# Side-chain edits in a minibinder against a Streptomycetaceae response regulator

The target is a response regulator transcription factor from Streptomycetaceae, or possibly one domain of it.

Target sequence: MTKPFGMRELDARLRVALRHHAADDTAGQLTELTAGPLTLDLVHYQATYHGQPLDLTLKEFDVLAFLARHVGKVCTRRMILENVWGPSYANETHYLKVYAYRIRKKLHDEAGQFLRNDPSVGYLLAVPPAAAAD

Starting 72-residue minibinder: SMPETRESLRKFTYIFTKDLREEGKLNKEAVFREFYDAIKVENLPGADLSEAELRELFDEFYPIALAELDAQ

A model of the two together, with the target as the first chain:
Amino acid sequence: MTKPFGMRELDARLRVALRHHAADDTAGQLTELTAGPLTLDLVHYQATYHGQPLDLTLKEFDVLAFLARHVGKVCTRRMILENVWGPSYANETHYLKVYAYRIRKKLHDEAGQFLRNDPSVGYLLAVPPAAAAD
Amino acid sequence: SMPETRESLRKFTYIFTKDLREEGKLNKEAVFREFYDAIKVENLPGADLSEAELRELFDEFYPIALAELDAQ
Repeated sequence: MTKPFGMRELDARLRVALRHHAADDTAGQLTELTAGPLTLDLVHYQATYHGQPLDLTLKEFDVLAFLARHVGKVCTRRMILENVWGPSYANETHYLKVYAYRIRKKLHDEAGQFLRNDPSVGYLLAVPPAAAAD
Repeated sequence: SMPETRESLRKFTYIFTKDLREEGKLNKEAVFREFYDAIKVENLPGADLSEAELRELFDEFYPIALAELDAQ
């Protein structure tokens, strides 16, 4: 039995509400993030890659959204884990490796050419320098 | 070591069970498939174990994962 269509949007609305109660507002609320061929709709938790829709889980979406907010920077594993899963998960690096595998499979990026691993630091989205120049 | 590998497999079982449950797609065999594929493809702790050995450990951990999720 599949979930009703509105469950995913309801969960996204609850996440937004919880963030506002738990943290200060960020300047310049965004409804959309882009990182090269990747586009993320932050209101509806929907994503496209090279114009094709992605069927991401909520955690997979949150990982990509965090990285897309930091285009041009290598995000440490700890930063990603804390932001997406919370402080108690900051050292659970195997979690992140599993999610990176799942995201790459959905992007057809099995070689890690877009979702790039820096072995000593963490992960980044490989966006061409001209696009990341501001 | 086997105790460290066993703990990693317990954690993987929990993560995949939680993920599929959150998506409304919880099915024991589907969870095992995600667990097994991730371990083998990414060469995670436990990748040297046979499918039968991984299934035996998964069968041990899966009901524990469900109980932990229900307790939250």

The site is a largely helical surface where target H94, Y95, V98, Y99 and Y101 lie among the basic K97 and R102. The binder meets it with helix 1, helix 2 and a loop. All structures and effects on binding described here come from computation, not experiment. Each mutant is compared with the parent sequence, meaning the best design up to that point, and all edits are in the binder.

## 1. G24D, V41Y, E42Y

Loop residue G24 grazes target K3, while V41 and E42 in helix 2 rest against target Y101. The mutant is predicted to bind more weakly than the parent sequence, which is retained. It cannot be placed reliably on the target, so contacts offer no explanation.

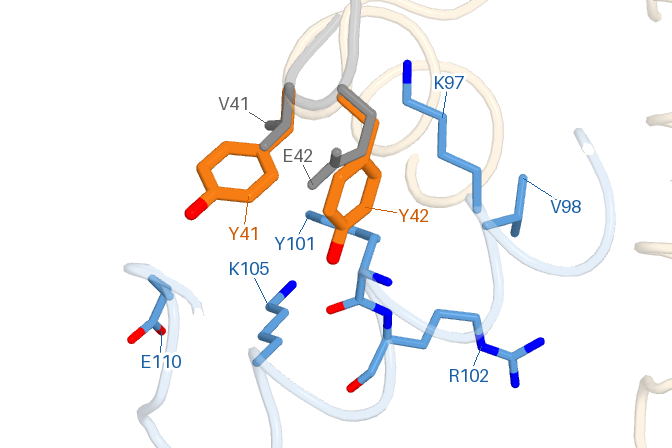
E42Y and V41Y, overlaid on the parent pose, are shown near target K97, Y101 and R102, with old side chains gray, new ones orange and target residues blue. Only one of the repeated predictions is pictured each time, with dashes for its possible hydrogen bonds; only those that persist from model to model count as bonds in the text.

## 2. K11H, K25Y

K11 in helix 1 forms a salt bridge with target E92, and loop residue K25 brushes target D55. These edits give a predicted loss of affinity. No dependable binding mode emerges, although a mostly neutral histidine would plausibly weaken the pairing with target E92.

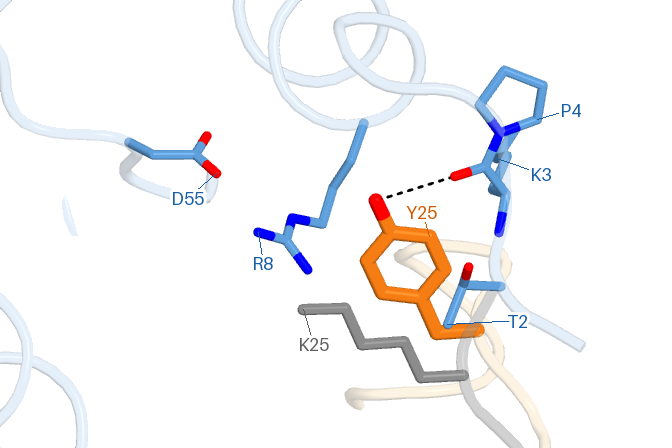
K25Y is shown with target K3, P4, R8 and D55.

## 3. S8T, K11H

S8 in helix 1 lightly contacts target H94, and K11 pairs with target E92. The modelled interaction loses strength against the parent sequence, and its geometry is uncertain. K11H is shared with the previous mutant, which casts suspicion on it, but neither mutant isolates it.

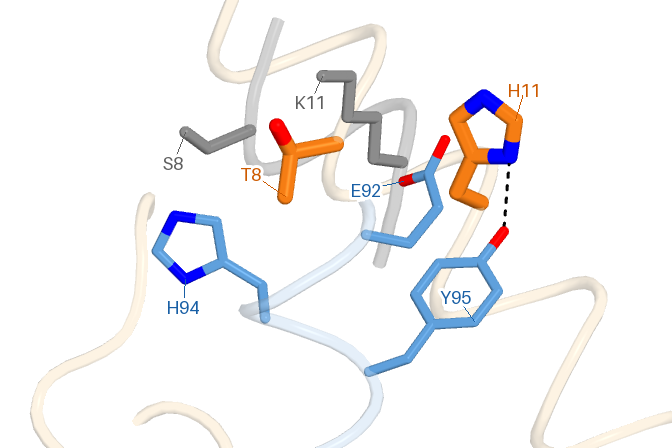
K11H and S8T are shown with target E92, H94 and Y95.

## 4. S8E, E42S, G46A

S8 skims target H94, E42 lies against target Y101, and loop residue G46 has no stable partner. Once these edits are introduced, the predicted interaction weakens, and the starting design remains the parent sequence. Without a trustworthy structure, the cause is unresolved.

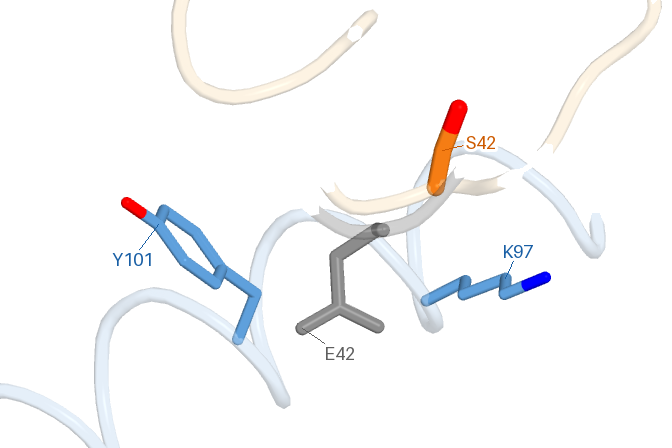
E42S is overlaid on the parent pose beside target K97 and Y101.

## 5. D19L, A38G, L44M

D19 in helix 1 lies against target Y99 and R102, hydrogen-bonding to the first and forming a salt bridge with the second. A38 in helix 2 contacts target Y101, and loop residue L44 contacts target K97. Together, the edits strongly favor predicted binding, and all three enter the parent sequence.

L19 still lies against target Y99 and R102, M44 keeps the contact with target K97, and G38 only grazes target Y101. The binder shifts: S8 and K11 settle against target H94, with S8 forming a hydrogen bond, while E23 leaves target T57 and P45 leaves target H94. Leucine may suit the tyrosine ring and the arginine's aliphatic stem, particularly as binder E23 and E34 pair with that arginine's charge in this design. No single edit can be credited.

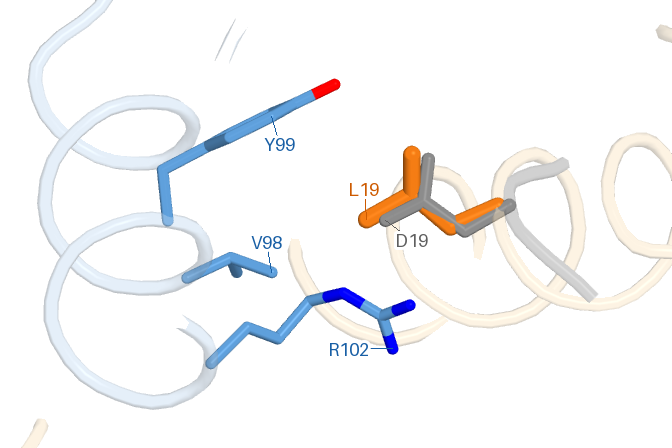
D19L is shown with target V98, Y99 and R102, with the old binder overlaid on the new pose.

## 6. E34D, D37V, G38I

In helix 2, E34 contacts target Y101 and pairs with target R102, while D37 and G38 only brush that tyrosine. The predicted outcome is a large loss of affinity.

All three new side chains contact target Y101. D34 also hydrogen-bonds to it and forms its salt bridge with target K105 instead. However, V41 and E42 lose their packing against the tyrosine, as does E42 against target R104. The new contacts may come at the expense of more useful ones farther along helix 2.

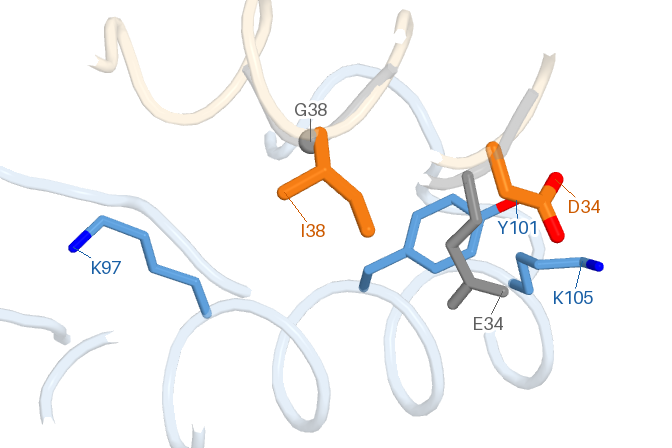
E34D and G38I are shown with target K97, Y101 and K105, with the old binder overlaid on the new pose.

## 7. S8N, E23W

S8 hydrogen-bonds to target H94, and E23, at the end of helix 1, pairs with target R102. The mutant is expected to bind far more weakly than the parent sequence.

The binder adopts a different pose, leaving N8 without a stable partner. W23 lies against target F66, H70, K73, C75 and M79 and hydrogen-bonds to the backbone of target V74. This new patch apparently cannot repay the loss of the original polar contacts.

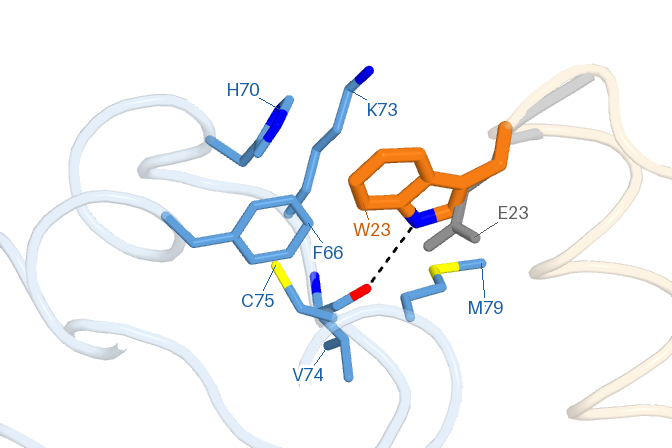
E23W is shown with target F66, H70, K73, V74, C75 and M79, with the old binder overlaid on the new pose.

## 8. I15R, L19W, E34M

I15 in helix 1 sits against target H94, Y95 and V98, L19 against target Y99 and R102, and E34 against target Y101 and R102. Predicted affinity falls sharply, and no reliable complex is obtained. Charge in a nonpolar patch, added bulk and a lost salt bridge are all possible causes.

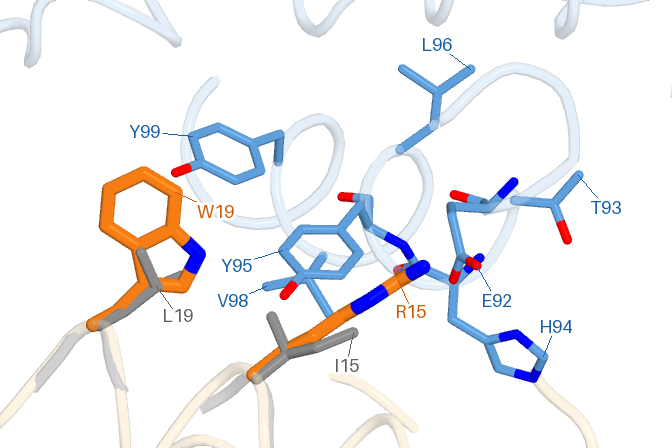
L19W and I15R are overlaid on the parent pose near target H94, Y95, V98 and Y99.

## 9. F12V, E42R

F12 in helix 1 contacts target H94, K97 and V98, while E42 lies along target Y101 and forms a salt bridge with target R104. The computed interaction is much weaker than that of the parent sequence, with no well-defined pose. Valine may underfill the phenylalanine's space, and arginine may repel target R104.

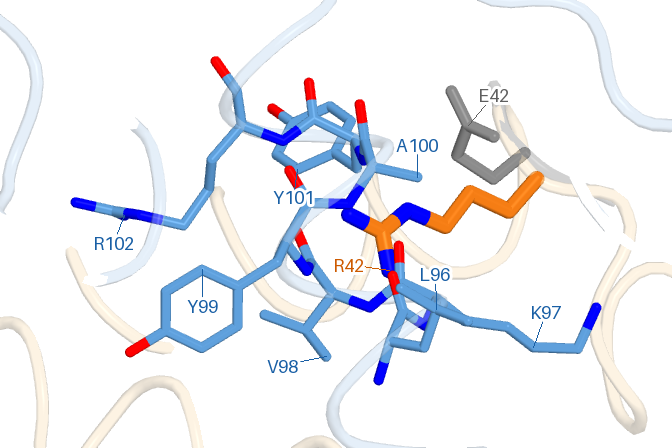
E42R is overlaid on the parent pose near target K97, A100 and Y101.

## 10. L20H, V41T

L20 in helix 1 grazes target R102, and V41 rests against target Y101 and E110. With these edits, the predicted interaction strengthens, and both join the parent sequence.

H20 remains marginal to target R102 and T41 only brushes target Y101, but the unedited D37 gains a hydrogen bond to that tyrosine. The benefit may therefore be indirect, and it cannot be assigned to either edit alone.

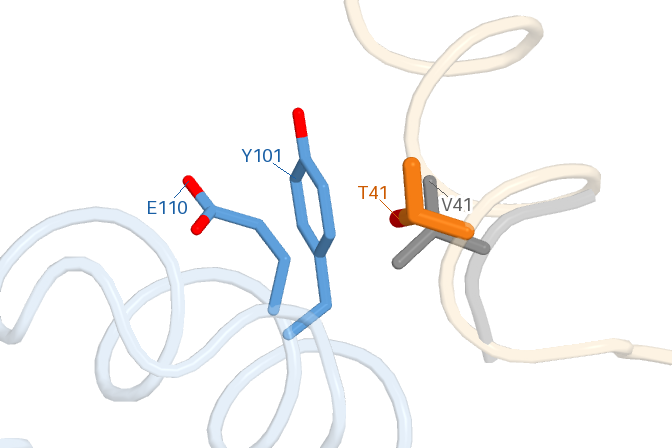
V41T is shown with target Y101 and E110.

## 11. D37A, E42R, M44H

D37 hydrogen-bonds to target Y101, E42 pairs with target R104, and M44 leans on target K97. This combination strongly disfavors modelled binding.

A37 touches the tyrosine but cannot supply the hydrogen bond, R42 brings positive charge close to target R104, and H44 makes no lasting contact. Repulsion probably compounds the loss of three useful interactions.

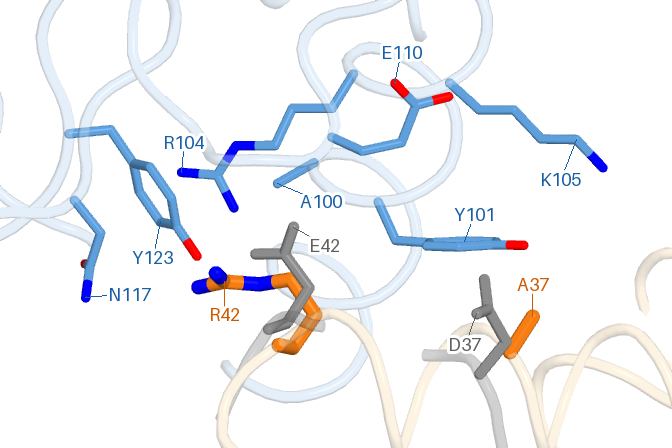
E42R and D37A are shown with target Y101, R104, K105 and E110.

## 12. L19R, E34Y, E42K

L19 contacts target Y99 and R102, while E34 and E42 touch target Y101 and pair with target R102 and R104, respectively. The prediction is a large loss of affinity. The binder's placement is uncertain, but removing two acids and adding two bases is likely a poor match for this basic surface.

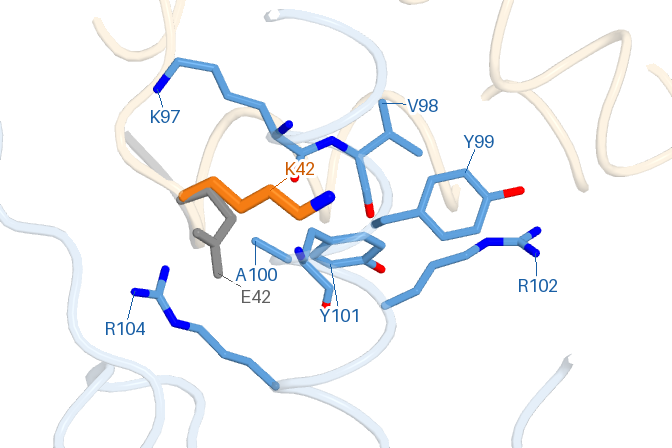
E42K is overlaid on the parent pose near target Y101, R102 and R104.

## 13. G38F, E42S, D48P

G38 skims target Y101, E42 engages target Y101 and R104, and loop residue D48 has no regular partner. The mutant and the parent sequence are predicted to bind about equally, so the parent sequence stays.

F38 reaches target K97, V98 and Y101, whereas S42 and P48 make no stable contact. Packing is lost between S8 and target H94 and between M44 and target K97. The aromatic ring may offset these losses, which suggests that size at position 38 does not alone explain mutant 6.

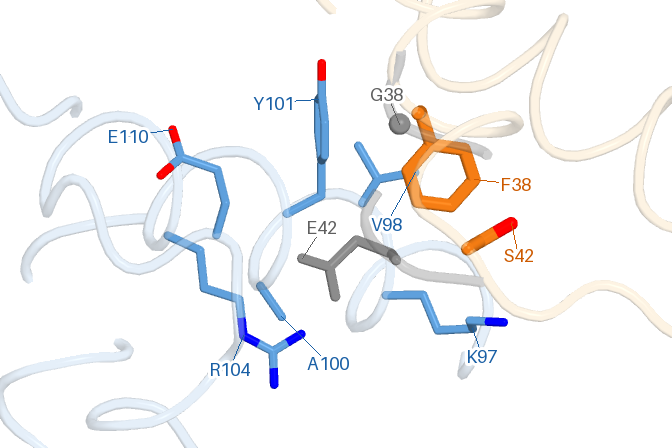
G38F and E42S are shown with target K97, V98, Y101 and R104.

## 14. S8T, I15F, F16L

Along helix 1, S8 hydrogen-bonds to target H94, I15 contacts target H94, Y95 and V98, and F16 contacts target V98 and Y101. The edits produce a steep drop in predicted affinity. No credible pose is available, so a disturbed fit around target H94 and V98 is only a conjecture.

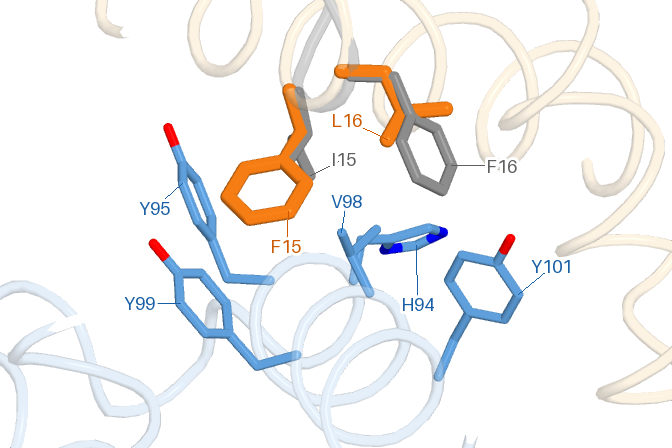
I15F and F16L are overlaid on the parent pose near target H94, Y95, V98 and Y101.

## 15. S8H, I15M, D37Y

S8 and D37 hydrogen-bond to target H94 and Y101, respectively, and I15 lies against target H94, Y95 and V98. The modelled interaction loses much strength relative to the parent sequence.

M15 keeps the same partners, but H8 disengages and Y37 only grazes target Y101. Although T41 now rests against that tyrosine, the two missing hydrogen bonds plausibly matter more.

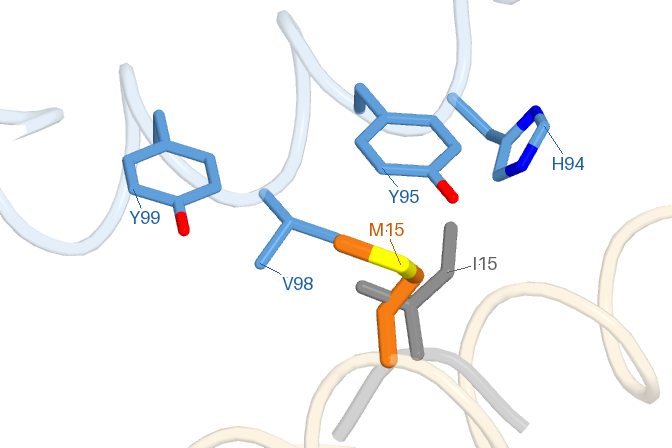
I15M is shown with target H94, Y95, V98 and Y99.

## 16. F16W, E23L

F16 contacts target V98 and Y101, and E23 forms a salt bridge with target R102. After both edits, the predicted interaction weakens.

W16 keeps its partners and adds target R102, while L23 only skims target T57 and R102. T41 gains contact with target Y101, but E34 and D37 lose theirs, including the hydrogen bond. The larger ring may displace part of helix 2, though the lost salt bridge could equally be responsible.

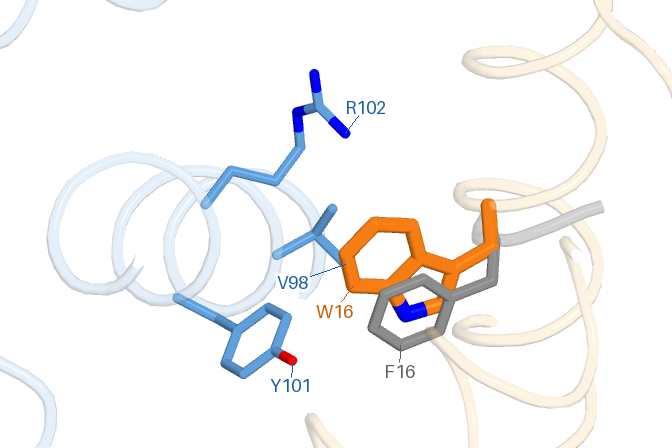
F16W is shown with target V98, Y101 and R102.

## 17. S8N, I15N, L19G

S8 hydrogen-bonds to target H94, I15 covers target H94, Y95 and V98, and L19 covers target Y99 and R102. These edits heavily disfavor predicted binding.

N8 and G19 retain only glancing contacts, and N15 keeps target Y95 and V98 but not H94. Packing also lapses between D37 and target Y101 and between E42 and target R104. Stripping nonpolar surface from helix 1 probably loosens the hold of both helices.

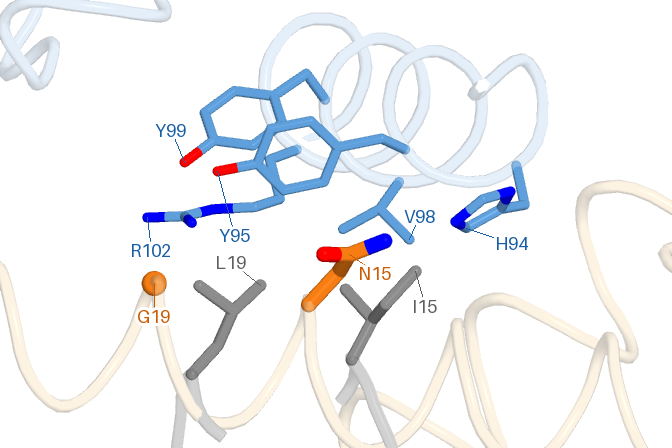
I15N and L19G are shown with target H94, Y95, V98, Y99 and R102.

## Final design and target preferences

The best design is mutant 10, which carries D19L, A38G and L44M together with L20H and V41T. It is predicted to bind far better than the starting design, through a confidently modelled interface.

Final sequence: SMPETRESLRKFTYIFTKLHREEGKLNKEAVFREFYDGIKTENMPGADLSEAELRELFDEFYPIALAELDAQ

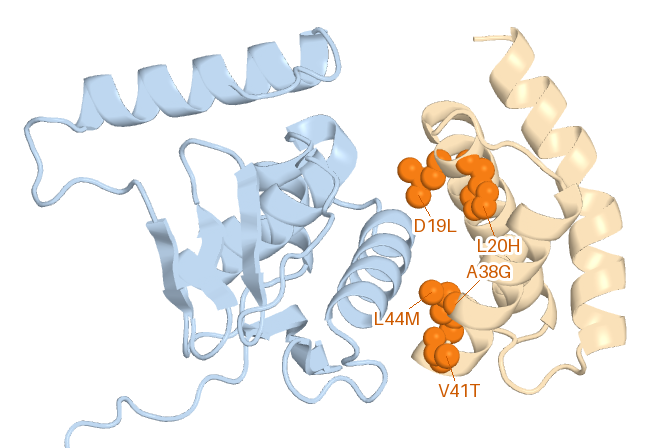
The whole final complex is shown with the target pale blue, the binder pale orange and side chains that differ from the start as orange spheres.

The predictions favor a nonpolar face on binder helix 1, with F12, I15 and F16 around target V98 and leucine at position 19 against target Y99 and R102. At the edges, a small hydrogen-bonding serine at position 8 joins K11 against target H94, and M44 lies along target K97. They also favor acidic binder side chains around this core: E23 and E34 for target R102, E42 for target R104, and D37 for a hydrogen bond to target Y101.

Because every mutant combines edits, these preferences are inferences. Binder position 38 is glycine in the best design, yet phenylalanine is tolerated there in a mutant that also gives up E42. The predictions argue against positive charge at binder positions 15, 19 and 42, against shrinking or enlarging the nonpolar core residues, and against trading the polar contacts of S8, E23 and D37 for bulkier side chains.